The starting design is a nanobody of 121 residues set against a bacterial DUF3846 domain-containing protein. Both chains are numbered sequentially, without an antibody numbering scheme.

Target: MPSGQTKILRTDGTEEIINRKVPWTELETILNCDCFDTVNLHDGHVMLVDDNGIADAKQINHKATDLYHGVCRPGTTFPIVGDVAIVWDEDFA

Starting nanobody: EVQLVESGGGLVQPGGSLRLSCAASGSISSFKVMAWYRQAPGKGRELVAGIFSSGLTFYADSVKGRFTISRDNAKNTLYLQMNSLRPEDTAVYYCAFIRRGYSSGDEIEYWGQGTLVTVSS

The two are predicted to dock like this:
Amino acid sequence: MPSGQTKILRTDGTEEIINRKVPWTELETILNCDCFDTVNLHDGHVMLVDDNGIADAKQINHKATDLYHGVCRPGTTFPIVGDVAIVWDEDFA
Amino acid sequence: EVQLVESGGGLVQPGGSLRLSCAASGSISSFKVMAWYRQAPGKGRELVAGIFSSGLTFYADSVKGRFTISRDNAKNTLYLQMNSLRPEDTAVYYCAFIRRGYSSGDEIEYWGQGTLVTVSS
Repeated sequence: MPSGQTKILRTDGTEEIINRKVPWTELETILNCDCFDTVNLHDGHVMLVDDNGIADAKQINHKATDLYHGVCRPGTTFPIVGDVAIVWDEDFA
Repeated sequence: EVQLVESGGGLVQPGGSLRLSCAASGSISSFKVMAWYRQAPGKGRELVAGIFSSGLTFYADSVKGRFTISRDNAKNTLYLQMNSLRPEDTAVYYCAFIRRGYSSGDEIEYWGQGTLVTVSS
């Protein structure tokens, strides 16, 4: 993904590319959350996940889960829930 | 700190059933995820089934419809009912209780010692 873009992965499997760096507060609205947890991806991207998604009973995000498992020790992680955002680490602020 | 002790493993014929238990030394109500993992000889550890604090369950495709995860918060115990067992289910089964989120470097994971399940005719 080119620098300055933001990708949204939804729990229904849809993807959206926003051709700009999206401000933190706008990402909270897009992901319907108050606080993020972060997952560092191998390629300099960061996946932003709802920190409260489990407690709020959000649905499993299968595409996000595949990305998460790709950077974890095999067989040692649990699924991602909720919609997620993928950004460049250096653009995240 | 919490200690986890698995039990219920053993030798069973294909098509048989086993029920695994994981007893925790303290309250399990504070954990976000409670799950069963397994490791077959020469293979990596894999997720089998889990339950979120919300009550939402999730299963590996290979066990869906055959295995059922459940918990008893009053007894601080996690269960795995394994039905229609197959030779490929042979593995050491581990329970894991996770209090923290997704961040790498979050190491609030408690693991049991494992219990061996052997499915052989």

The binder's CDR3 residue Y102 lies among the target's V49, I54, Y68, F78, P79 and I80, hydrogen bonding to D37 and to the backbone of P79 and V81. Its neighbour S103 also bonds to target D37. The binder's V33, F52, F58 and I98 gather around target F78. All structures and effects described here come from a computational model and, however plausible, have not been checked by experiment.

Each step alters the baseline, the best design so far. What does S103Y do in CDR3?

Prediction: Binding is weaker. Serine hydrogen bonds to target D37, whereas the tyrosine variant has no reliable placement. A second large ring may be hard to fit beside binder Y102 in this loop arrangement.

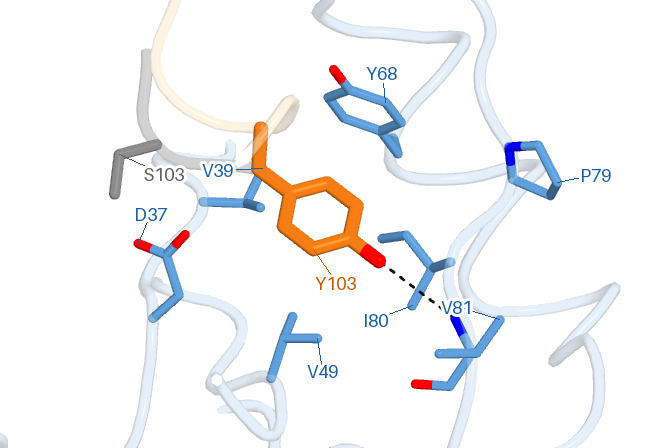
S103Y near target D37 and Y68, with the old side chain gray, the new one orange and target residues blue. Throughout, dashed lines are the polar contacts of just the one model drawn; the discussion ignores those that don't recur across predictions.

What happens with F52W, G101H and Y102V together?

Prediction: The modelled interface deteriorates sharply, leaving no dependable pose. Valine cannot match tyrosine's reach or its hydroxyl bonding, while the other substitutions add bulk near target F78. Any of them could contribute.

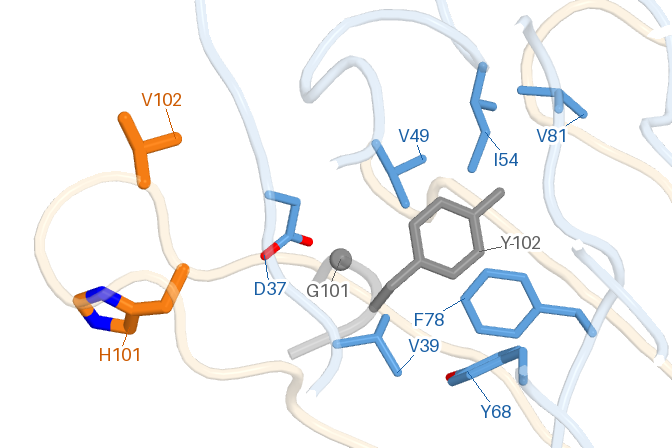
Y102V and G101H overlaid on the baseline pose, near target D37, V49 and F78.

How do S54A and L56M in CDR2 fare alongside Y102Q?

Prediction: They rank far worse, and the binder's position becomes uncertain. Binder S54 and L56 originally touch target A57 and I60. Their replacements are mild, so the likelier problem is glutamine, which offers hydrogen bonds but no ring for a largely nonpolar site.

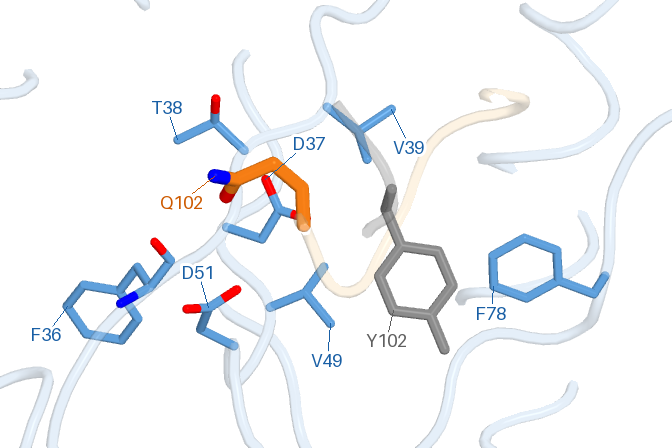
Y102Q overlaid on the baseline pose, near target D37, V49 and D51.

What about F58L, I98S and Y102R?

Prediction: This combination is expected to reduce affinity greatly. All three original residues touch target F78. Shrinking two and giving the third a charge plausibly strips away nonpolar packing, and no convincing complex emerges.

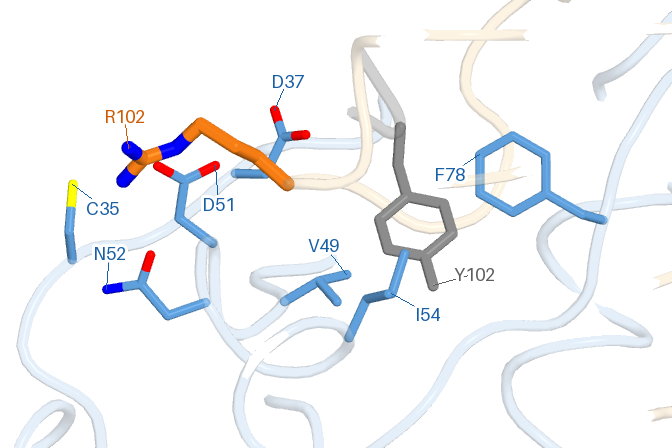
Y102R overlaid on the baseline pose, near target D37, D51 and F78.

Where do F52L, Y102D and S104E lead?

Prediction: Binding is much weaker, with no settled pose. Two rings that contact target I54, F78 and P79 disappear. The two new acidic groups may also repel target D37.

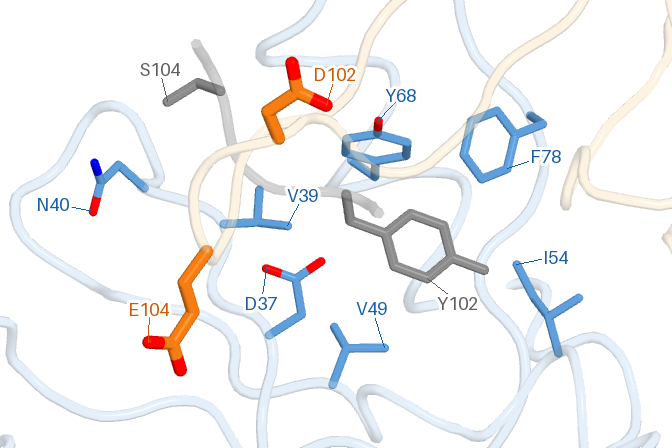
Y102D and S104E overlaid on the baseline pose, near target D37, N40 and F78.

How does the design respond to V33Y in CDR1, with F52W and G101L?

Prediction: It ranks far worse and cannot be placed reliably. All three positions border target F78, so enlarging them together may crowd it.

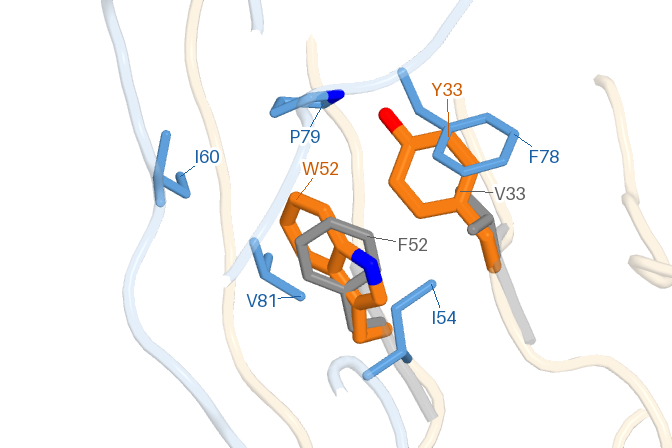
F52W and V33Y overlaid on the baseline pose, near target I54, F78 and P79.

What follows from S54T, F58V and R100L?

Prediction: The modelled interface deteriorates severely, and its geometry is unresolved. Binder R100 only grazes the target, but F58 rests on target F78 and P79. Valine may be too short for that role, though it is not tested alone.

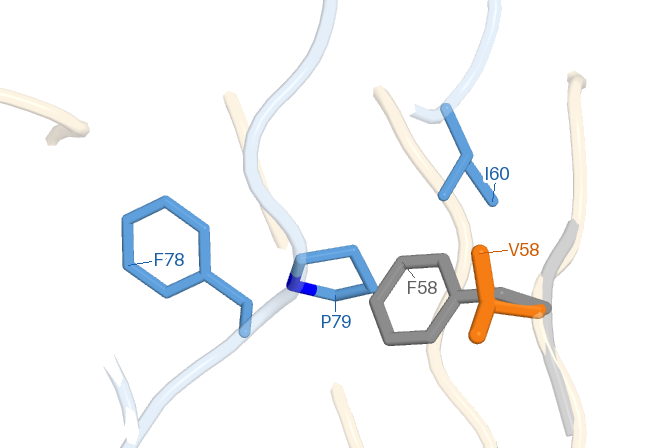
F58V overlaid on the baseline pose, near target I60, F78 and P79.

What if CDR3 takes R100Y and Y102P?

Prediction: Binding is far weaker, without a trustworthy pose. Proline removes the well-connected ring at binder position 102 and restricts the backbone. A tyrosine at the marginal position 100 apparently does not compensate.

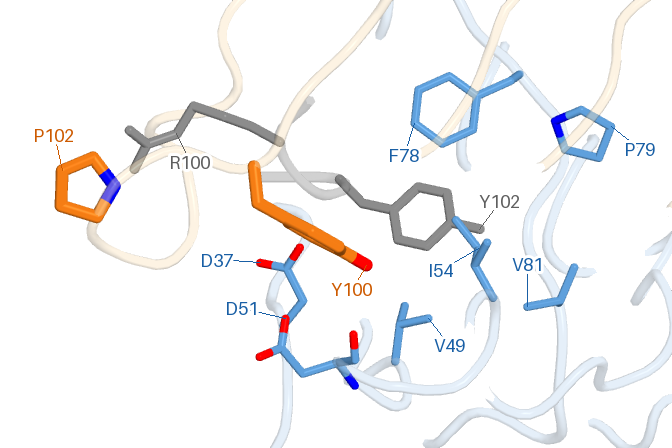
Y102P and R100Y overlaid on the baseline pose, near target D37, D51 and F78.

What is the effect of F52P, I98M and E109L?

Prediction: The variant ranks far worse and finds no clear seat. Binder I98 originally touches target F78, and E109 has no lasting contact. Proline may both distort CDR2 and forfeit the phenylalanine's packing against target I54, F78, P79 and V81.

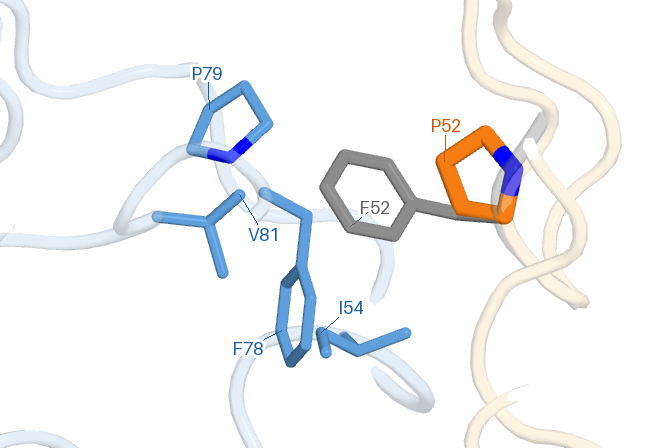
F52P overlaid on the baseline pose, near target I54, F78, P79 and V81.

How do F52V, Y102W and S103K combine?

Prediction: They are expected to reduce affinity substantially, and the pose is again uncertain. Tryptophan stays aromatic but lacks tyrosine's hydroxyl, valine offers less surface, and lysine cannot copy serine's short bond to target D37.

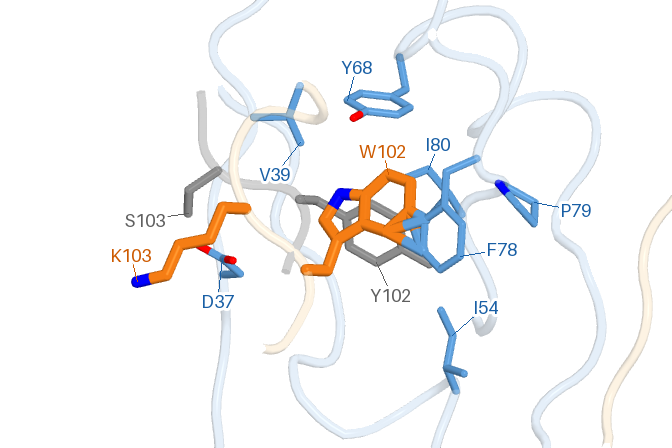
Y102W and S103K near target D37, Y68 and F78.

What comes of R100K, G101L and S103Y?

Prediction: The modelled interface improves, and this becomes the baseline. Binder L101 packs against target I54 and F78, which glycine scarcely reaches, while K100 has no stable contact. Binder Y103 takes over much of Y102's role, contacting target V49, Y68, P79 and I80 and bonding to the P79 backbone. Binder S104 now bonds to target D37.

The loop appears to shift by one residue. Since S103Y alone ranks worse, its value seems to depend on the accompanying substitutions.

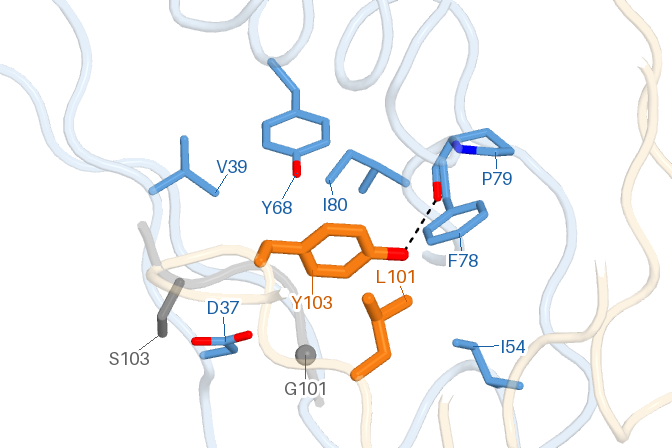
S103Y and G101L near target D37, I54, Y68 and F78.

What does D106Y do farther along CDR3?

Prediction: It is expected to enhance affinity and is carried forward. Aspartate's hydrogen bond to target Y68 gives way to tyrosine packing on target F78 and bonding to the T76 backbone. The gain probably comes from combining nonpolar contact with a polar bond.

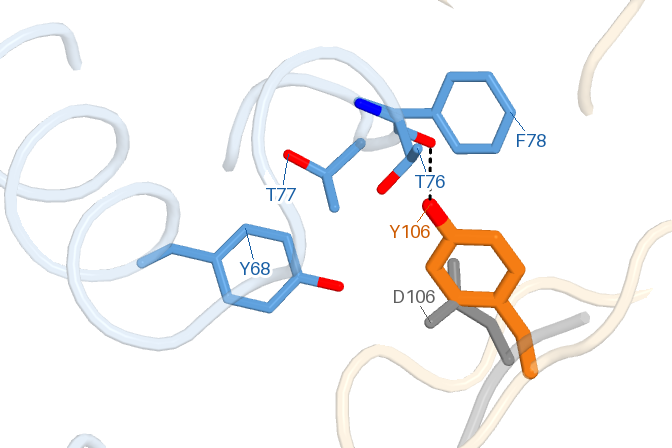
D106Y near target Y68, T76 and F78.

How do L56F, F58W and I108V compare with this baseline?

Prediction: They rank far worse. Binder position 56 trades target Q59 and I60 for I54, and the shorter V108 no longer reaches target F78. Binder W58 still meets target F78 and P79, but binder K32, Y37 and F52 each lose a contact. The larger rings may displace their neighbours.

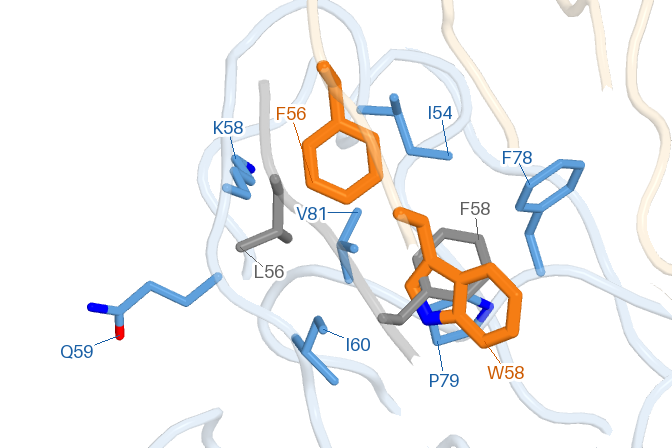
F58W and L56F near target I54, I60, F78 and P79.

What changes with S53K and L101F?

Prediction: Binding is weaker. Binder F101 meets the same target residues as leucine, I54 and F78, and position 53 remains peripheral. Binder Y106 exchanges its bond to the target T76 backbone for one to R73, while binder K32 and Y37 lose packing. These mixed changes do not clearly explain the decline.

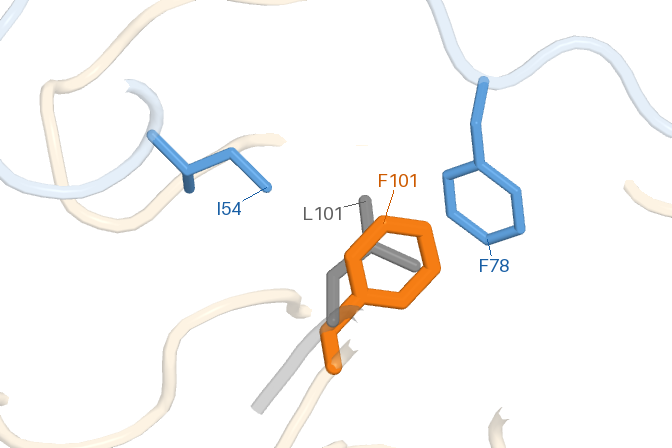
L101F beside target I54 and F78.

What results from K32H in CDR1 and G105E in CDR3?

Prediction: The design ranks better, so both substitutions stay. Binder H32 keeps lysine's contact with target I54 but loses A55, and E105 makes no persistent contact. Binder S104 switches its bond from target D37 to the T38 backbone, and Y106 gains packing on target R73. The benefit may be indirect and cannot be assigned to either substitution.

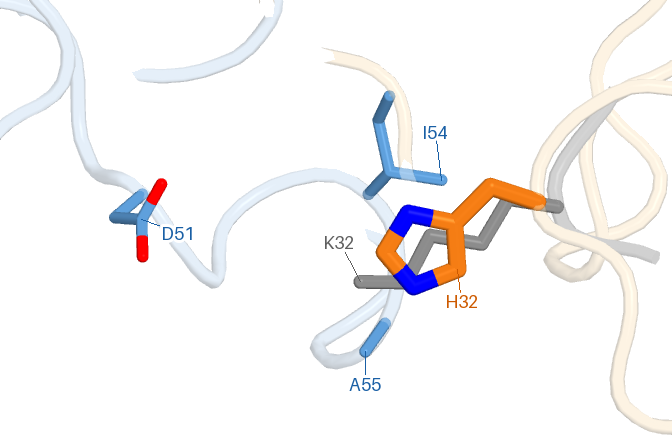
K32H near target D51, I54 and A55.

What does L101K do on its own?

Prediction: The modelled interface deteriorates sharply. Leucine's packing on target I54 and F78 vanishes, and lysine finds no steady partner. Binder Y103 also loses packing on target P79, and Y106 loses its hold on R73. A charge seems poorly suited to this nonpolar patch, and the disruption spreads along CDR3.

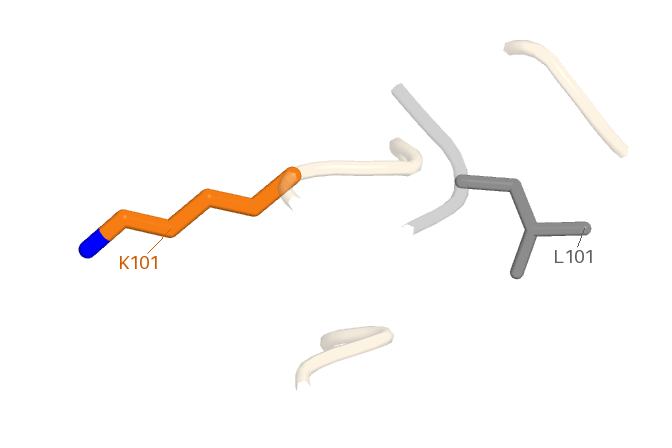
L101K with the old binder overlaid on the new pose, and no target residue close enough to draw.

How does the baseline take L56I, Y102K and E109D?

Prediction: Binding is stronger, and all three are kept. Binder I56 preserves the contact with target I60, and D109 stays out of contact, though binder V33 loses target F78. Binder Y102, by now only brushing the target, becomes a lysine that forms a salt bridge with target D51. That bridge is a plausible source of the gain. Earlier variants replacing Y102 all rank far worse, but here Y103 already fills its former site.

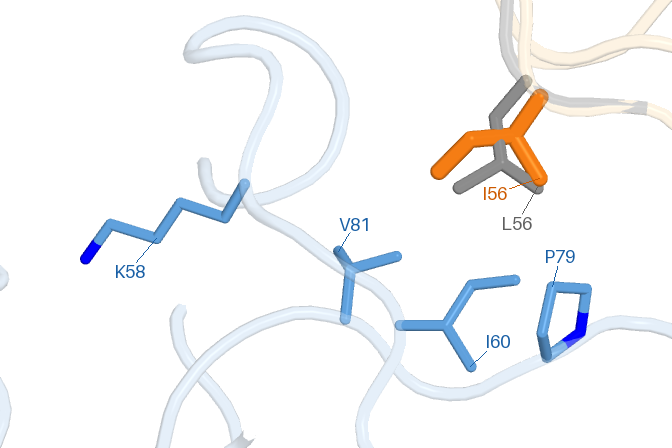
L56I near target K58, I60, P79 and V81.

This design is the overall best, ranking far better than the start with a confidently modelled interface. It carries K32H, L56I, R100K, G101L, Y102K, S103Y, G105E, D106Y and E109D.

Final nanobody: EVQLVESGGGLVQPGGSLRLSCAASGSISSFHVMAWYRQAPGKGRELVAGIFSSGITFYADSVKGRFTISRDNAKNTLYLQMNSLRPEDTAVYYCAFIRKLKYSEYEIDYWGQGTLVTVSS

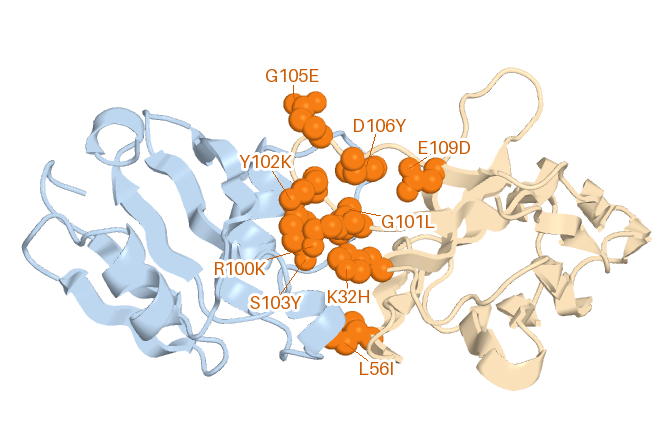
The final complex, with the target pale blue, the binder pale orange and side chains that differ from the start as orange spheres.

For this target, the predictions favor a tyrosine against target V49, Y68, P79 and I80, supplied here by binder position 103. They favor nonpolar cover for target I54, F78 and P79, from leucine at binder position 101, phenylalanines at 52 and 58, and isoleucine at 98. A tyrosine at binder position 106 adds packing and hydrogen bonds around target R73, T76 and F78.

Charges appear best placed at the rim, where binder K100 and K102 pair with target D51 and binder E107 pairs with target R73 in the final model. The predictions argue against lysine at binder position 101, against combinations that enlarge several side chains near target F78, and against removing the central tyrosine unless another takes its place.